Engineer: The target is Mannosyl-glycoprotein endo-beta-N-acetylglucosamidase-like domain-containing protein: MNQRVYNILMLLLIGGLYGLYYIDYQEGHKEPEKVDVLRLEQPEFLLSEAPDDYLMEALEYYNIKHKNIVYAQAILETGHFQSKVCKEYNNLFGLYSSYKGDYYKFDHWSESVVAYLNYIQYRYKPPDDYYQFLINIGYAEDPQYVEKLKNIVKRYG

The starting binder is a nanobody, numbered sequentially along its chain: EVQLVESGGGLVKPGGSLRLSCAASGRPLSTLDMAWFRQAPGKEREFVSAINVLGDTHYADSVKGRFTISRDNAKNSLYLQMNSLRAEDTAVYYCAAEEVRPIHNPRDDFDYWGQGTLVTVSS

Structure prediction before any mutation:
Amino acid sequence: MNQRVYNILMLLLIGGLYGLYYIDYQEGHKEPEKVDVLRLEQPEFLLSEAPDDYLMEALEYYNIKHKNIVYAQAILETGHFQSKVCKEYNNLFGLYSSYKGDYYKFDHWSESVVAYLNYIQYRYKPPDDYYQFLINIGYAEDPQYVEKLKNIVKRYG
Amino acid sequence: EVQLVESGGGLVKPGGSLRLSCAASGRPLSTLDMAWFRQAPGKEREFVSAINVLGDTHYADSVKGRFTISRDNAKNSLYLQMNSLRAEDTAVYYCAAEEVRPIHNPRDDFDYWGQGTLVTVSS
């Protein structure tokens, strides 16, 4: 065997052994990535039986569009959270089931916020005027409804 | 645009069973109050059954105990299981849907209607 050929083969062998060592080192030092599961903290509004101080937090949490107007709707619909429908049905928006012949009943008032998002605001297309949107879907028959909302928004906005 | 397409109608003998389907498109069915109506020849359209977005069900007295309304949100479909069929159940059956509304604006008319599927109960 030629000495040059022997030297070349030894260099290839050394390089190959180094490559195998490097691969084995990577394999042997790969530990399963320890994924810390972040426990979702329960938002404080979910722990409150009353919406009074927590409704705006819930509106923000669920990314409700036009939250000041939606807050005003809840105030108007519930008589500032004093109605029987608010207290007994946990229904902040007066949502009604026509063939059941009764209001939707929720286990917690925040579920009515989710229902508002899913069943009312679902049809809203930003950046349309929200008051006109409420008129267009026939949210209320009262011709003064939007003006009542604007007055409430001024008071709390 | 919401579209509703009924299927599963046909001829069945008295005492038999039939399952109607309604495929919804353009909107998740889970966001709508759903119902079945029927219209027999020469009669006004009448309510059969409803299911709201929370899953509460309601039935006309004439079908209670024989018909079962259900939905499959994954298939975006509404169903009517009809058992113990009678000649008087012969009608065109319509799938209908309506938007959820507050009490201040109640409506009796549904917003969206299918084309109907014929059910004939005959010897």
């Amino acid at each position: 065997m030629n000495q040059r050929v022997y030297n070349i083969l030894m260099l290839l062998l050394i390089g190959g052994l180094y490559g195998l060592y490097y691969i084995d080192y990577q394999e042997g030092h790969k530990e399963p990535e320890k994924v810390d599961v972040l426990r979702l903290e329960q938002p404080e509004f979910l722990l409150s039986e009353a919406p009074d101080d927590y409704l705006m937090e819930a509106l923000e949490y669920y990314n409700i569009k036009h939250k000041n107007i939606v807050y005003a709707q809840a105030i108007l619909e519930t008589g500032h959270f004093q109605s029987k429908v608010c207290k007994e049905y946990n229904n902040l928006f007066g949502l009604y089931s026509s063939y059941k012949g009764d209001y939707y009943k929720f286990d917690h008032w925040s579920e009515s916020v989710v229902a508002y998002l899913n069943y009312i605001q679902y049809r809203y297309k930003p950046p349309d005027d929200y008051y006109q949107f409420l008129i267009n879907i026939g949210y209320a028959e009262d011709p003064q409804y939007v003006e009542k909302l604007k007055n409430i928004v001024k008071r709390y906005g | 645009e919401v579209q509703l397409v009924e299927s599963g109608g046909g001829l069945v003998k008295p005492g038999g069973s039939l399952r109607l389907s309604c495929a919804a498109s353009g909107r998740p069915l889970s966001t709508l109050d759903m119902a079945w109506f029927r219209q027999a020849p020469g009669k006004e359209r009448e309510f059969v059954s409803a299911i709201n977005v929370l899953g509460d069900t309601h039935y006309a007295d004439s079908v209670k105990g024989r018909f079962t309304i259900s939905r499959d949100n994954a298939k975006n479909s509404l169903y009517l299981q009809m058992n113990s069929l009678r000649a008087e159940d012969t009608a065109v059956y319509y799938c209908a849907a309506e938007e959820v509304r507050p009490i201040h604006n109640p409506r009796d008319d549904f917003d969206y209607w299918g084309q109907g599927t014929l059910v004939t109960v005959s010897s």

Analyst: The structures are computed, so every effect on binding is a prediction rather than a measurement.

Engineer: Is Pro102→Ala in the binder's CDR3 expected to enhance or reduce affinity?

Analyst: It is expected to do neither. Alanine rests against target Tyr139 as proline does, so the ring seems dispensable for that contact. The starting design stays.

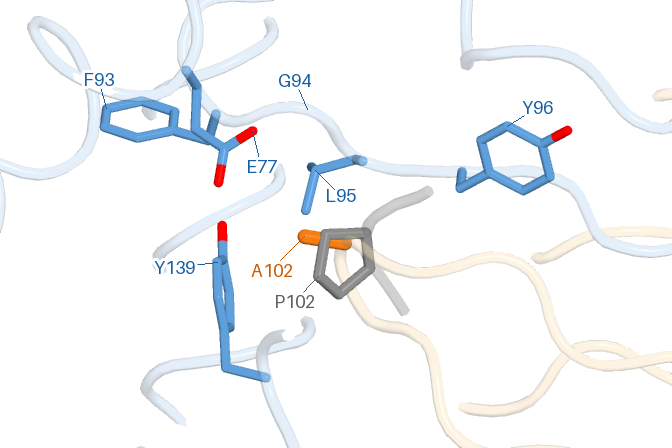
Pro102→Ala near target Tyr96 and Tyr139, with the old side chain gray, the new one orange and target residues blue. The close-ups each come from a single predicted structure, whose polar contacts are dashed; the text follows the consensus of the predictions, so the two can differ.

Engineer: After Ile103→Pro and Asn105→Gly in CDR3, how well does the nanobody bind?

Analyst: Probably less well than before, so both are dropped. Ile103 makes a backbone hydrogen bond with target Gly94 and lies against Tyr96 and Tyr103, while Asn105 touches target Glu141. The variant has no reliable modelled placement, and this pair alone cannot show which mutation is responsible.

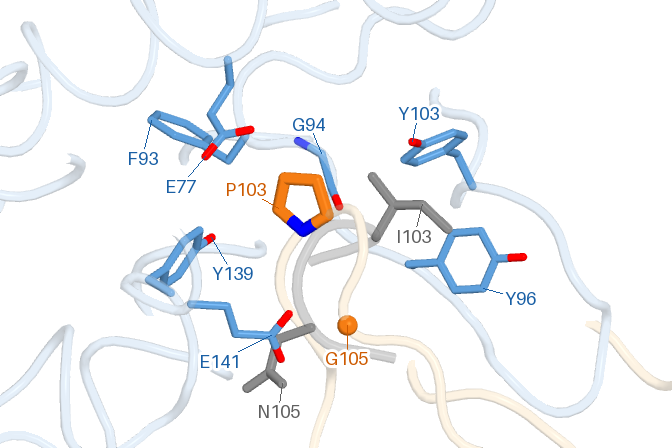
Ile103→Pro and Asn105→Gly with target Gly94, Tyr96, Tyr103 and Glu141.

Engineer: Is Pro28→Ser in CDR1 an upgrade over the best design so far?

Analyst: No, it's predicted to be a sideways move, and proline stays. Proline only grazes target Tyr122 and serine makes no lasting contact, so little seems at stake.

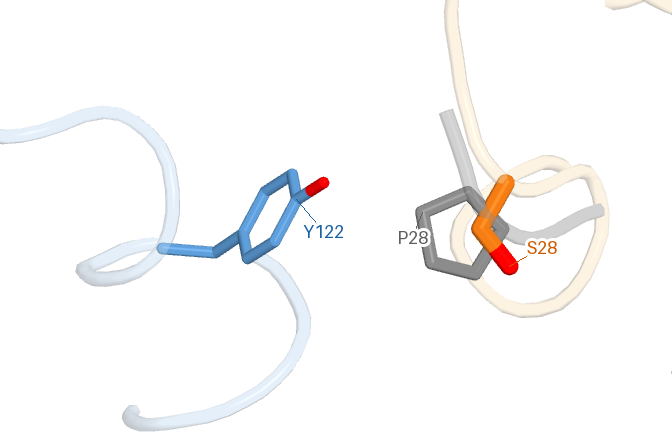
Pro28→Ser with target Tyr122.

Engineer: Should Val53→Tyr in CDR2 with Glu99→Trp in CDR3 raise or lower affinity?

Analyst: They are expected to lower it, and neither is kept. Val53 sits against target Tyr104 and Tyr119, and Glu99 forms a salt bridge with target Arg123. The variant cannot be placed with confidence. Crowding by the large rings or loss of the charge pair could each be the cause.

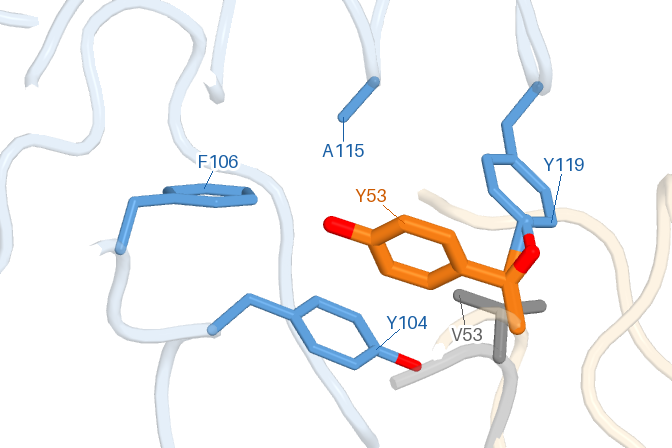
Val53→Tyr with target Tyr104, Phe106 and Tyr119.

Engineer: How well does the nanobody bind with Ile103→Pro alone?

Analyst: Probably less well, so proline is unfavorable even without the glycine and is discarded. No dependable complex emerges. Proline lacks an amide hydrogen and restricts the backbone, which plausibly disrupts the pairing with target Gly94.

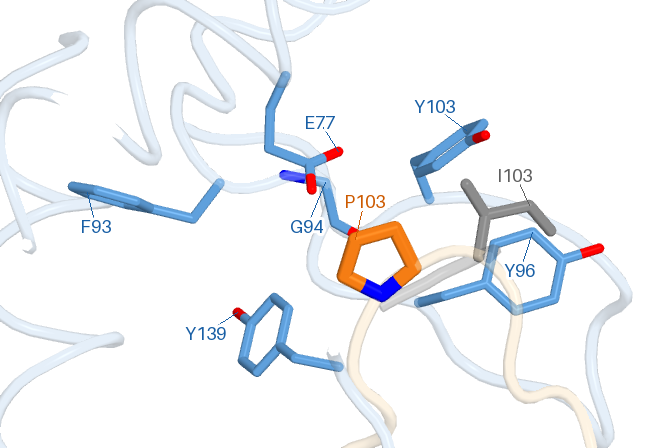
Ile103→Pro with target Gly94, Tyr96 and Tyr103.

Engineer: Is Arg27→Val in CDR1 with Val53→Ile in CDR2 an upgrade?

Analyst: No, it's a predicted downgrade and is set aside. Arg27 leans on target Tyr122, close to the like charge of Arg123. Valine removes that charge but has less reach, and isoleucine adds bulk beside target Tyr104 and Tyr119. Either might hurt, but the variant's position is too uncertain to tell.

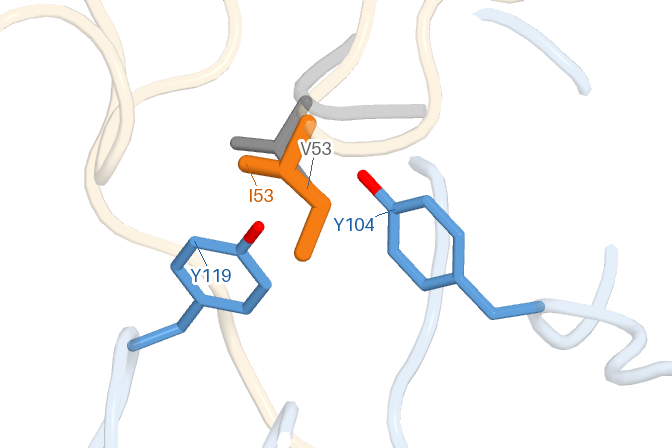
Val53→Ile with target Tyr104 and Tyr119.

Engineer: What effect on affinity is expected from Ser30→Val and Asp33→Ser in CDR1, Val53→Leu in CDR2 and Arg101→Lys in CDR3?

Analyst: A reduction is expected, so none carries forward. Beforehand, Ser30 skims target Tyr119, Asp33 hydrogen-bonds to target Tyr104, Val53 touches both, and Arg101 pairs its backbone with target Tyr96. The new contacts cannot be modelled reliably. Position 53 again grows in an unfavorable variant, which hints at limited room, though it has not changed alone.

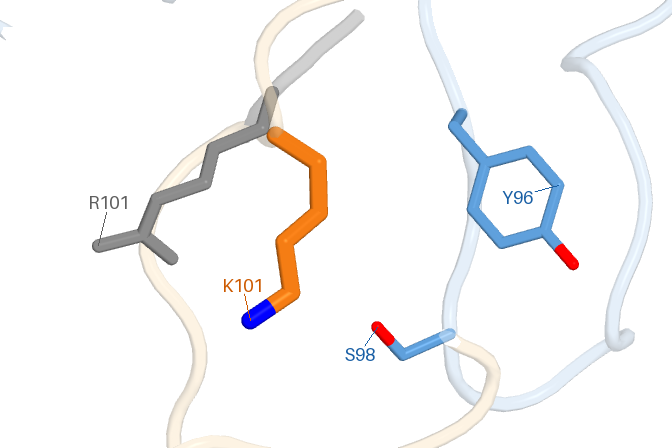
Arg101→Lys with target Tyr96 and Ser98.

Engineer: Does Pro28→Val in CDR1 improve on the best design so far?

Analyst: No, the prediction is a sideways move, and proline remains. Like serine, valine gives up the faint touch on target Tyr122. The backbone bond between binder Ile103 and target Gly94 also disappears, and the contacts don't explain why that carries no evident cost.

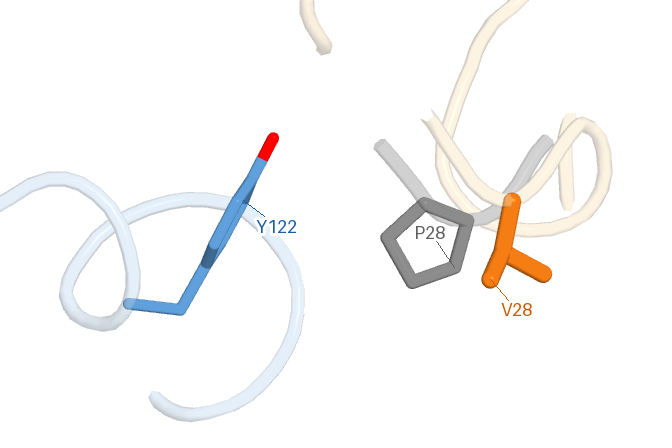
Pro28→Val with target Tyr122.

Engineer: How does binding fare after Asn52→Tyr in CDR2 plus Pro102→Glu, Arg107→His and Asp108→Phe in CDR3?

Analyst: It is probably weaker, and the starting design stands. Asn52 hydrogen-bonds to target Ser97 and touches Tyr104, Pro102 meets target Tyr139, and the other two only brush target Ser98 and Tyr99. The variant finds no convincing fit. A glutamate near target Glu77 might be repelled, but that is only one possible cause.

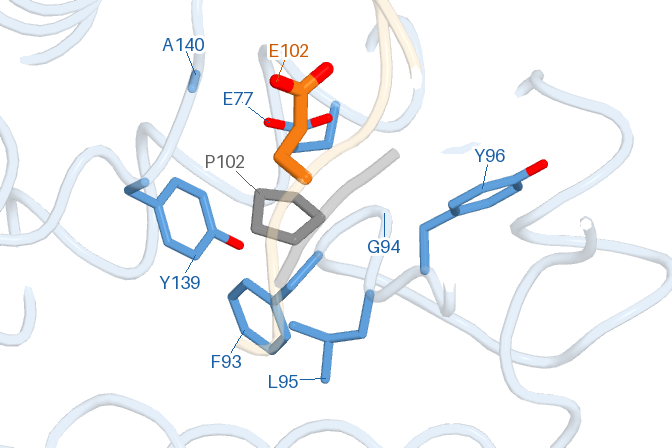
Pro102→Glu with target Glu77, Tyr96 and Tyr139.

Engineer: Is Arg27→Gln in CDR1 likely to be affinity-enhancing or affinity-reducing?

Analyst: It is expected to be neither, so arginine stays. Glutamine keeps the contact with target Tyr122, adds a hydrogen bond to it and removes the positive charge near target Arg123. Binder Asn52 and Asp56 also gain contacts with target Tyr99. Extra contacts need not mean better predicted binding.

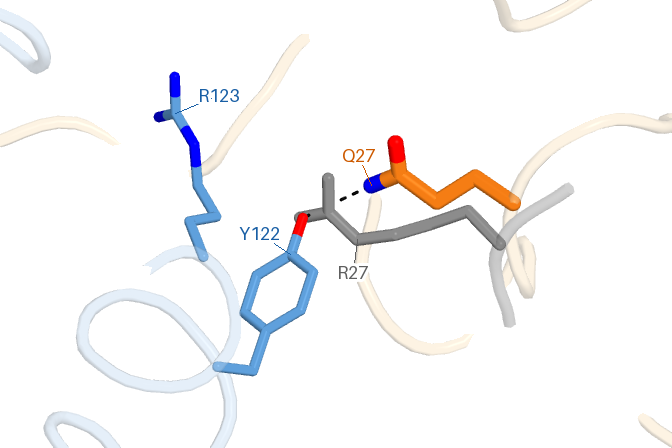
Arg27→Gln with target Tyr122 and Arg123.

Engineer: After Ile103→Arg in CDR3, how well does it bind?

Analyst: Probably better than before, making this the best design so far. Arginine preserves the backbone bond to target Gly94 and the packing against Tyr96 and Tyr103, while binder His104 loses its hydrogen bond to target Glu77. The contacts don't explain the gain, although a positive side chain can interact favorably with aromatic rings.

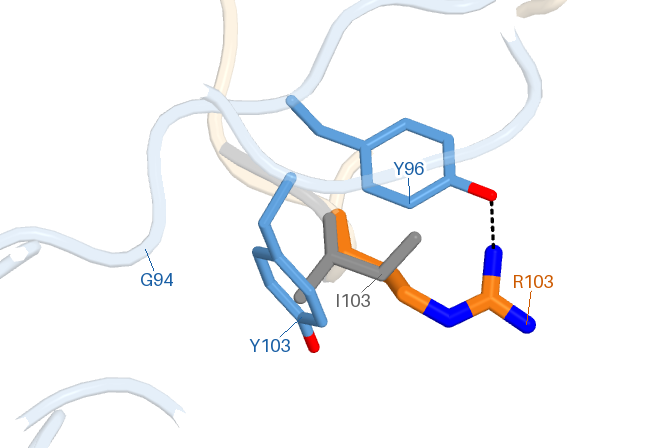
Ile103→Arg with target Gly94, Tyr96 and Tyr103.

Engineer: With Arg103 in place, is Asn105→Ser in CDR3 an upgrade?

Analyst: Yes, it's a predicted upgrade, and it is kept. In this background Asn105 has no stable contact, whereas serine hydrogen-bonds to the backbone of target Gly138. Binder His104 regains its bond to target Glu77 and settles against Tyr139 and Ala140. The shorter side chain may let the loop sit closer.

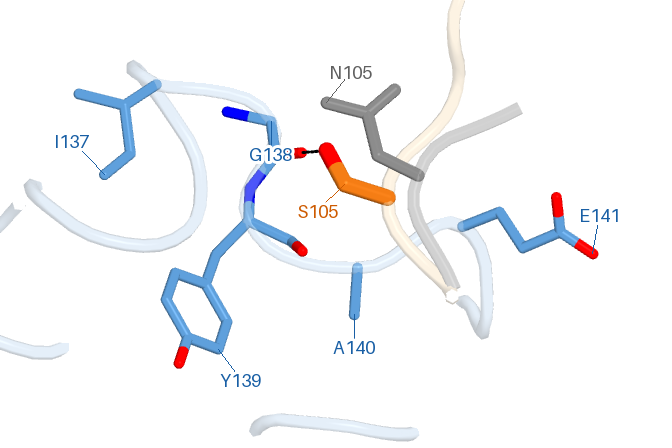
Asn105→Ser with target Gly138, Tyr139, Ala140 and Glu141.

Engineer: Is His58→Asp in CDR2 expected to strengthen or weaken binding?

Analyst: It is expected to weaken it, so histidine stays. Both residues touch target Tyr99, but only histidine hydrogen-bonds to its backbone, perhaps because aspartate is shorter and its side chain cannot donate a hydrogen bond. Binder Asn52, His104 and Pro106 also lose contacts with target Ser97, Glu141 and Ala140, respectively.

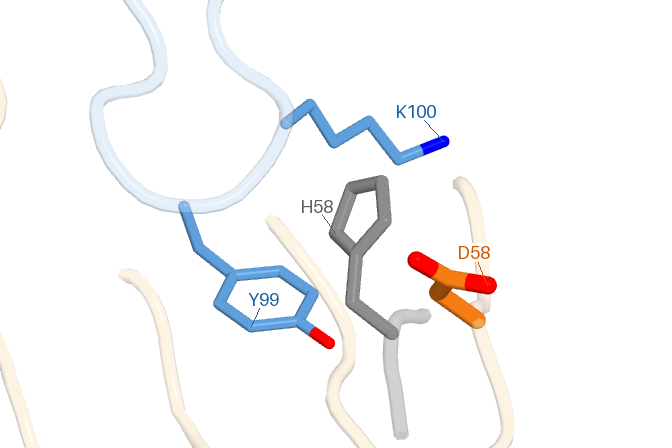
His58→Asp with target Tyr99 and Lys100.

Engineer: How well does it bind with Leu54→Asn in CDR2 and Glu99→Asp, Ser105→Gly and Pro106→Ser in CDR3?

Analyst: Probably less well, and the set is dropped. Asn54 still touches target Tyr104, and Asp99 retains the salt bridge to target Arg123. However, Gly105 loses the bond to target Gly138, and Ser106 only grazes target Glu141, where proline lies against both Ala140 and Glu141. Binder His104 also loses its backbone bond to Glu141. The clustered losses suggest a loosened CDR3, though no mutation is isolated.

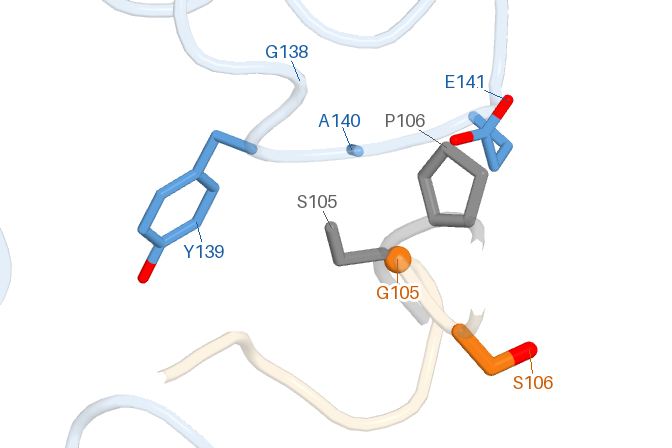
Ser105→Gly and Pro106→Ser with target Gly138, Ala140 and Glu141.

Engineer: Is it an upgrade to combine Thr31→Val and Met34→Val in CDR1, Asn52→Asp in CDR2 and Pro106→Ala in CDR3?

Analyst: Yes, an upgrade is predicted, and all four carry forward. Val31 rests on target Tyr119 and Tyr122, where threonine only skims the surface. Asp52 trades a hydrogen bond with target Ser97 for a salt bridge with Lys100, still touching Tyr104. Position 106 moves from target Ala140 and Glu141 to Tyr96, while position 34 has no lasting contact either way.

Elsewhere, binder Arg27 gains a hydrogen bond to target Tyr122, His104 exchanges target Ala140 for Tyr145, and binder Pro28 and Glu99 lose some packing. The new charge pair and nonpolar contacts may help, but the credit belongs to the group.

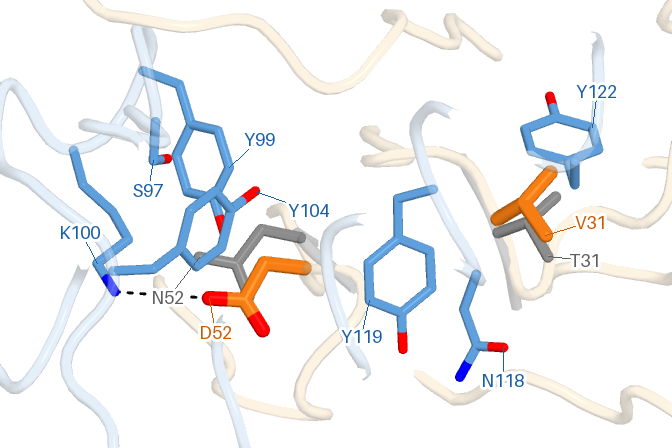
Asn52→Asp and Thr31→Val with target Lys100, Tyr104, Tyr119 and Tyr122.

Engineer: Are Pro102→Leu and His104→Ser in CDR3 expected to enhance or reduce affinity?

Analyst: They are expected to reduce it greatly, and both are rejected. Leucine keeps target Tyr139 and also reaches Glu77, Gly94 and Ala140. Serine gives up histidine's hydrogen bond to target Glu77 and its packing with Tyr139 and Tyr145, and binder Arg27 loses its bond to target Tyr122. Losing histidine may be costly, but so may pressing a nonpolar leucine against an acid.

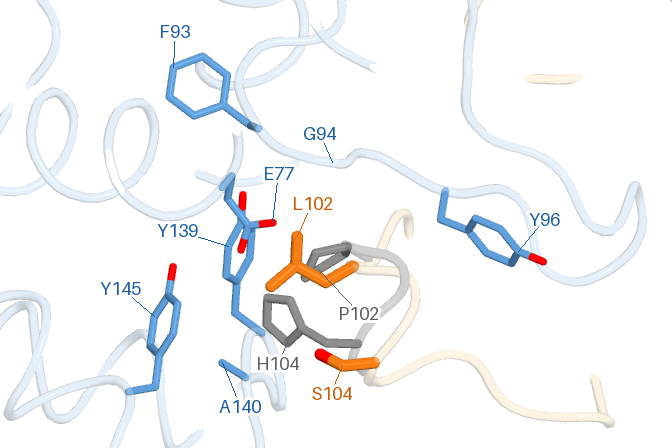
Pro102→Leu and His104→Ser with target Glu77, Tyr139 and Tyr145.

Engineer: After Leu29→Val and Leu32→Phe in CDR1, how well does it bind?

Analyst: Probably better than before, so this becomes the best design so far. Neither position holds a contact with the target before or after, and binder Val31 loses its packing with target Tyr119. The contacts leave the gain unexplained, though a change in the loop's internal packing is possible.

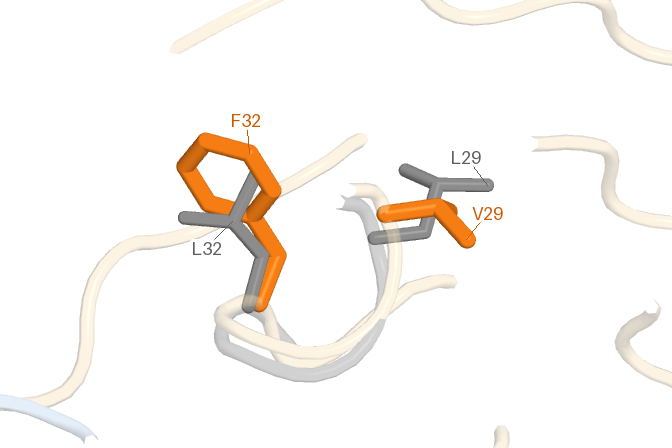
Leu29→Val and Leu32→Phe, with no target residue close enough to be drawn.

Engineer: Is Asp56→Glu in CDR2 an upgrade over that design?

Analyst: No, it's a sideways move in the predictions, and aspartate stays. Either acid forms a salt bridge with target Lys100, so the extra length seems to matter little.

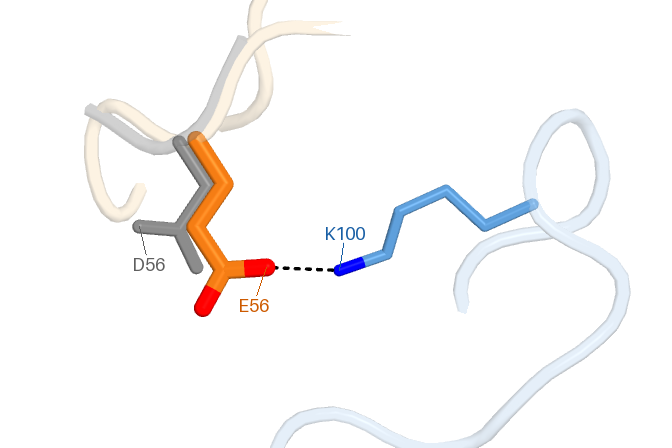
Asp56→Glu with target Lys100.

Engineer: Which design is best overall?

Analyst: The one carrying Leu29→Val, Thr31→Val, Leu32→Phe, Met34→Val, Asn52→Asp, Ile103→Arg, Asn105→Ser and Pro106→Ala. It is predicted to bind far better than the start, with a confidently modelled interface.

Its sequence is: EVQLVESGGGLVKPGGSLRLSCAASGRPVSVFDVAWFRQAPGKEREFVSAIDVLGDTHYADSVKGRFTISRDNAKNSLYLQMNSLRAEDTAVYYCAAEEVRPRHSARDDFDYWGQGTLVTVSS

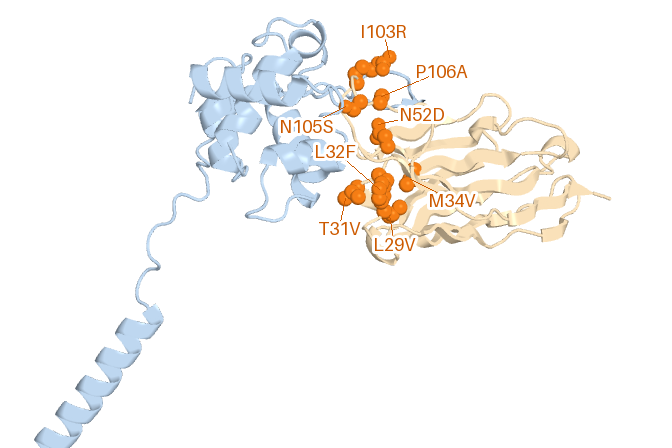
The final complex, with the target pale blue, the binder pale orange and side chains that differ from the start as orange spheres.

Engineer: What does this target want from a binder?

Analyst: The predictions favor a CDR3 whose backbone at positions 101 and 103 pairs with target Tyr96 and Gly94. Arginine is preferred at 103, against target Tyr96 and Tyr103, and a small hydrogen-bonding serine at 105, beside the backbone of target Gly138 and Tyr139. Single mutations support both choices. Between them, His104 links target Glu77 and Tyr145, though its importance rests on a paired change.

The favored design also covers the target's tyrosines with rings and nonpolar side chains. Binder Phe47, Ala50, His58 and Phe110 surround target Tyr99, Val53 and Leu54 meet target Tyr104, Val100 meets target Tyr119, and Val31 meets target Tyr122. Charges are matched, with binder Asp52 and Asp56 facing target Lys100, Glu99 facing target Arg123, and Arg107 facing target Glu141. Glutamate serves about as well at binder position 56, as does alanine at 102, and CDR1 residues away from the interface can matter too.

The predictions disfavor proline at binder position 103, aspartate at 58 and, most strongly, leucine at 102 together with serine at 104. Larger residues at 53 deserve caution, although that evidence comes only from combined mutations.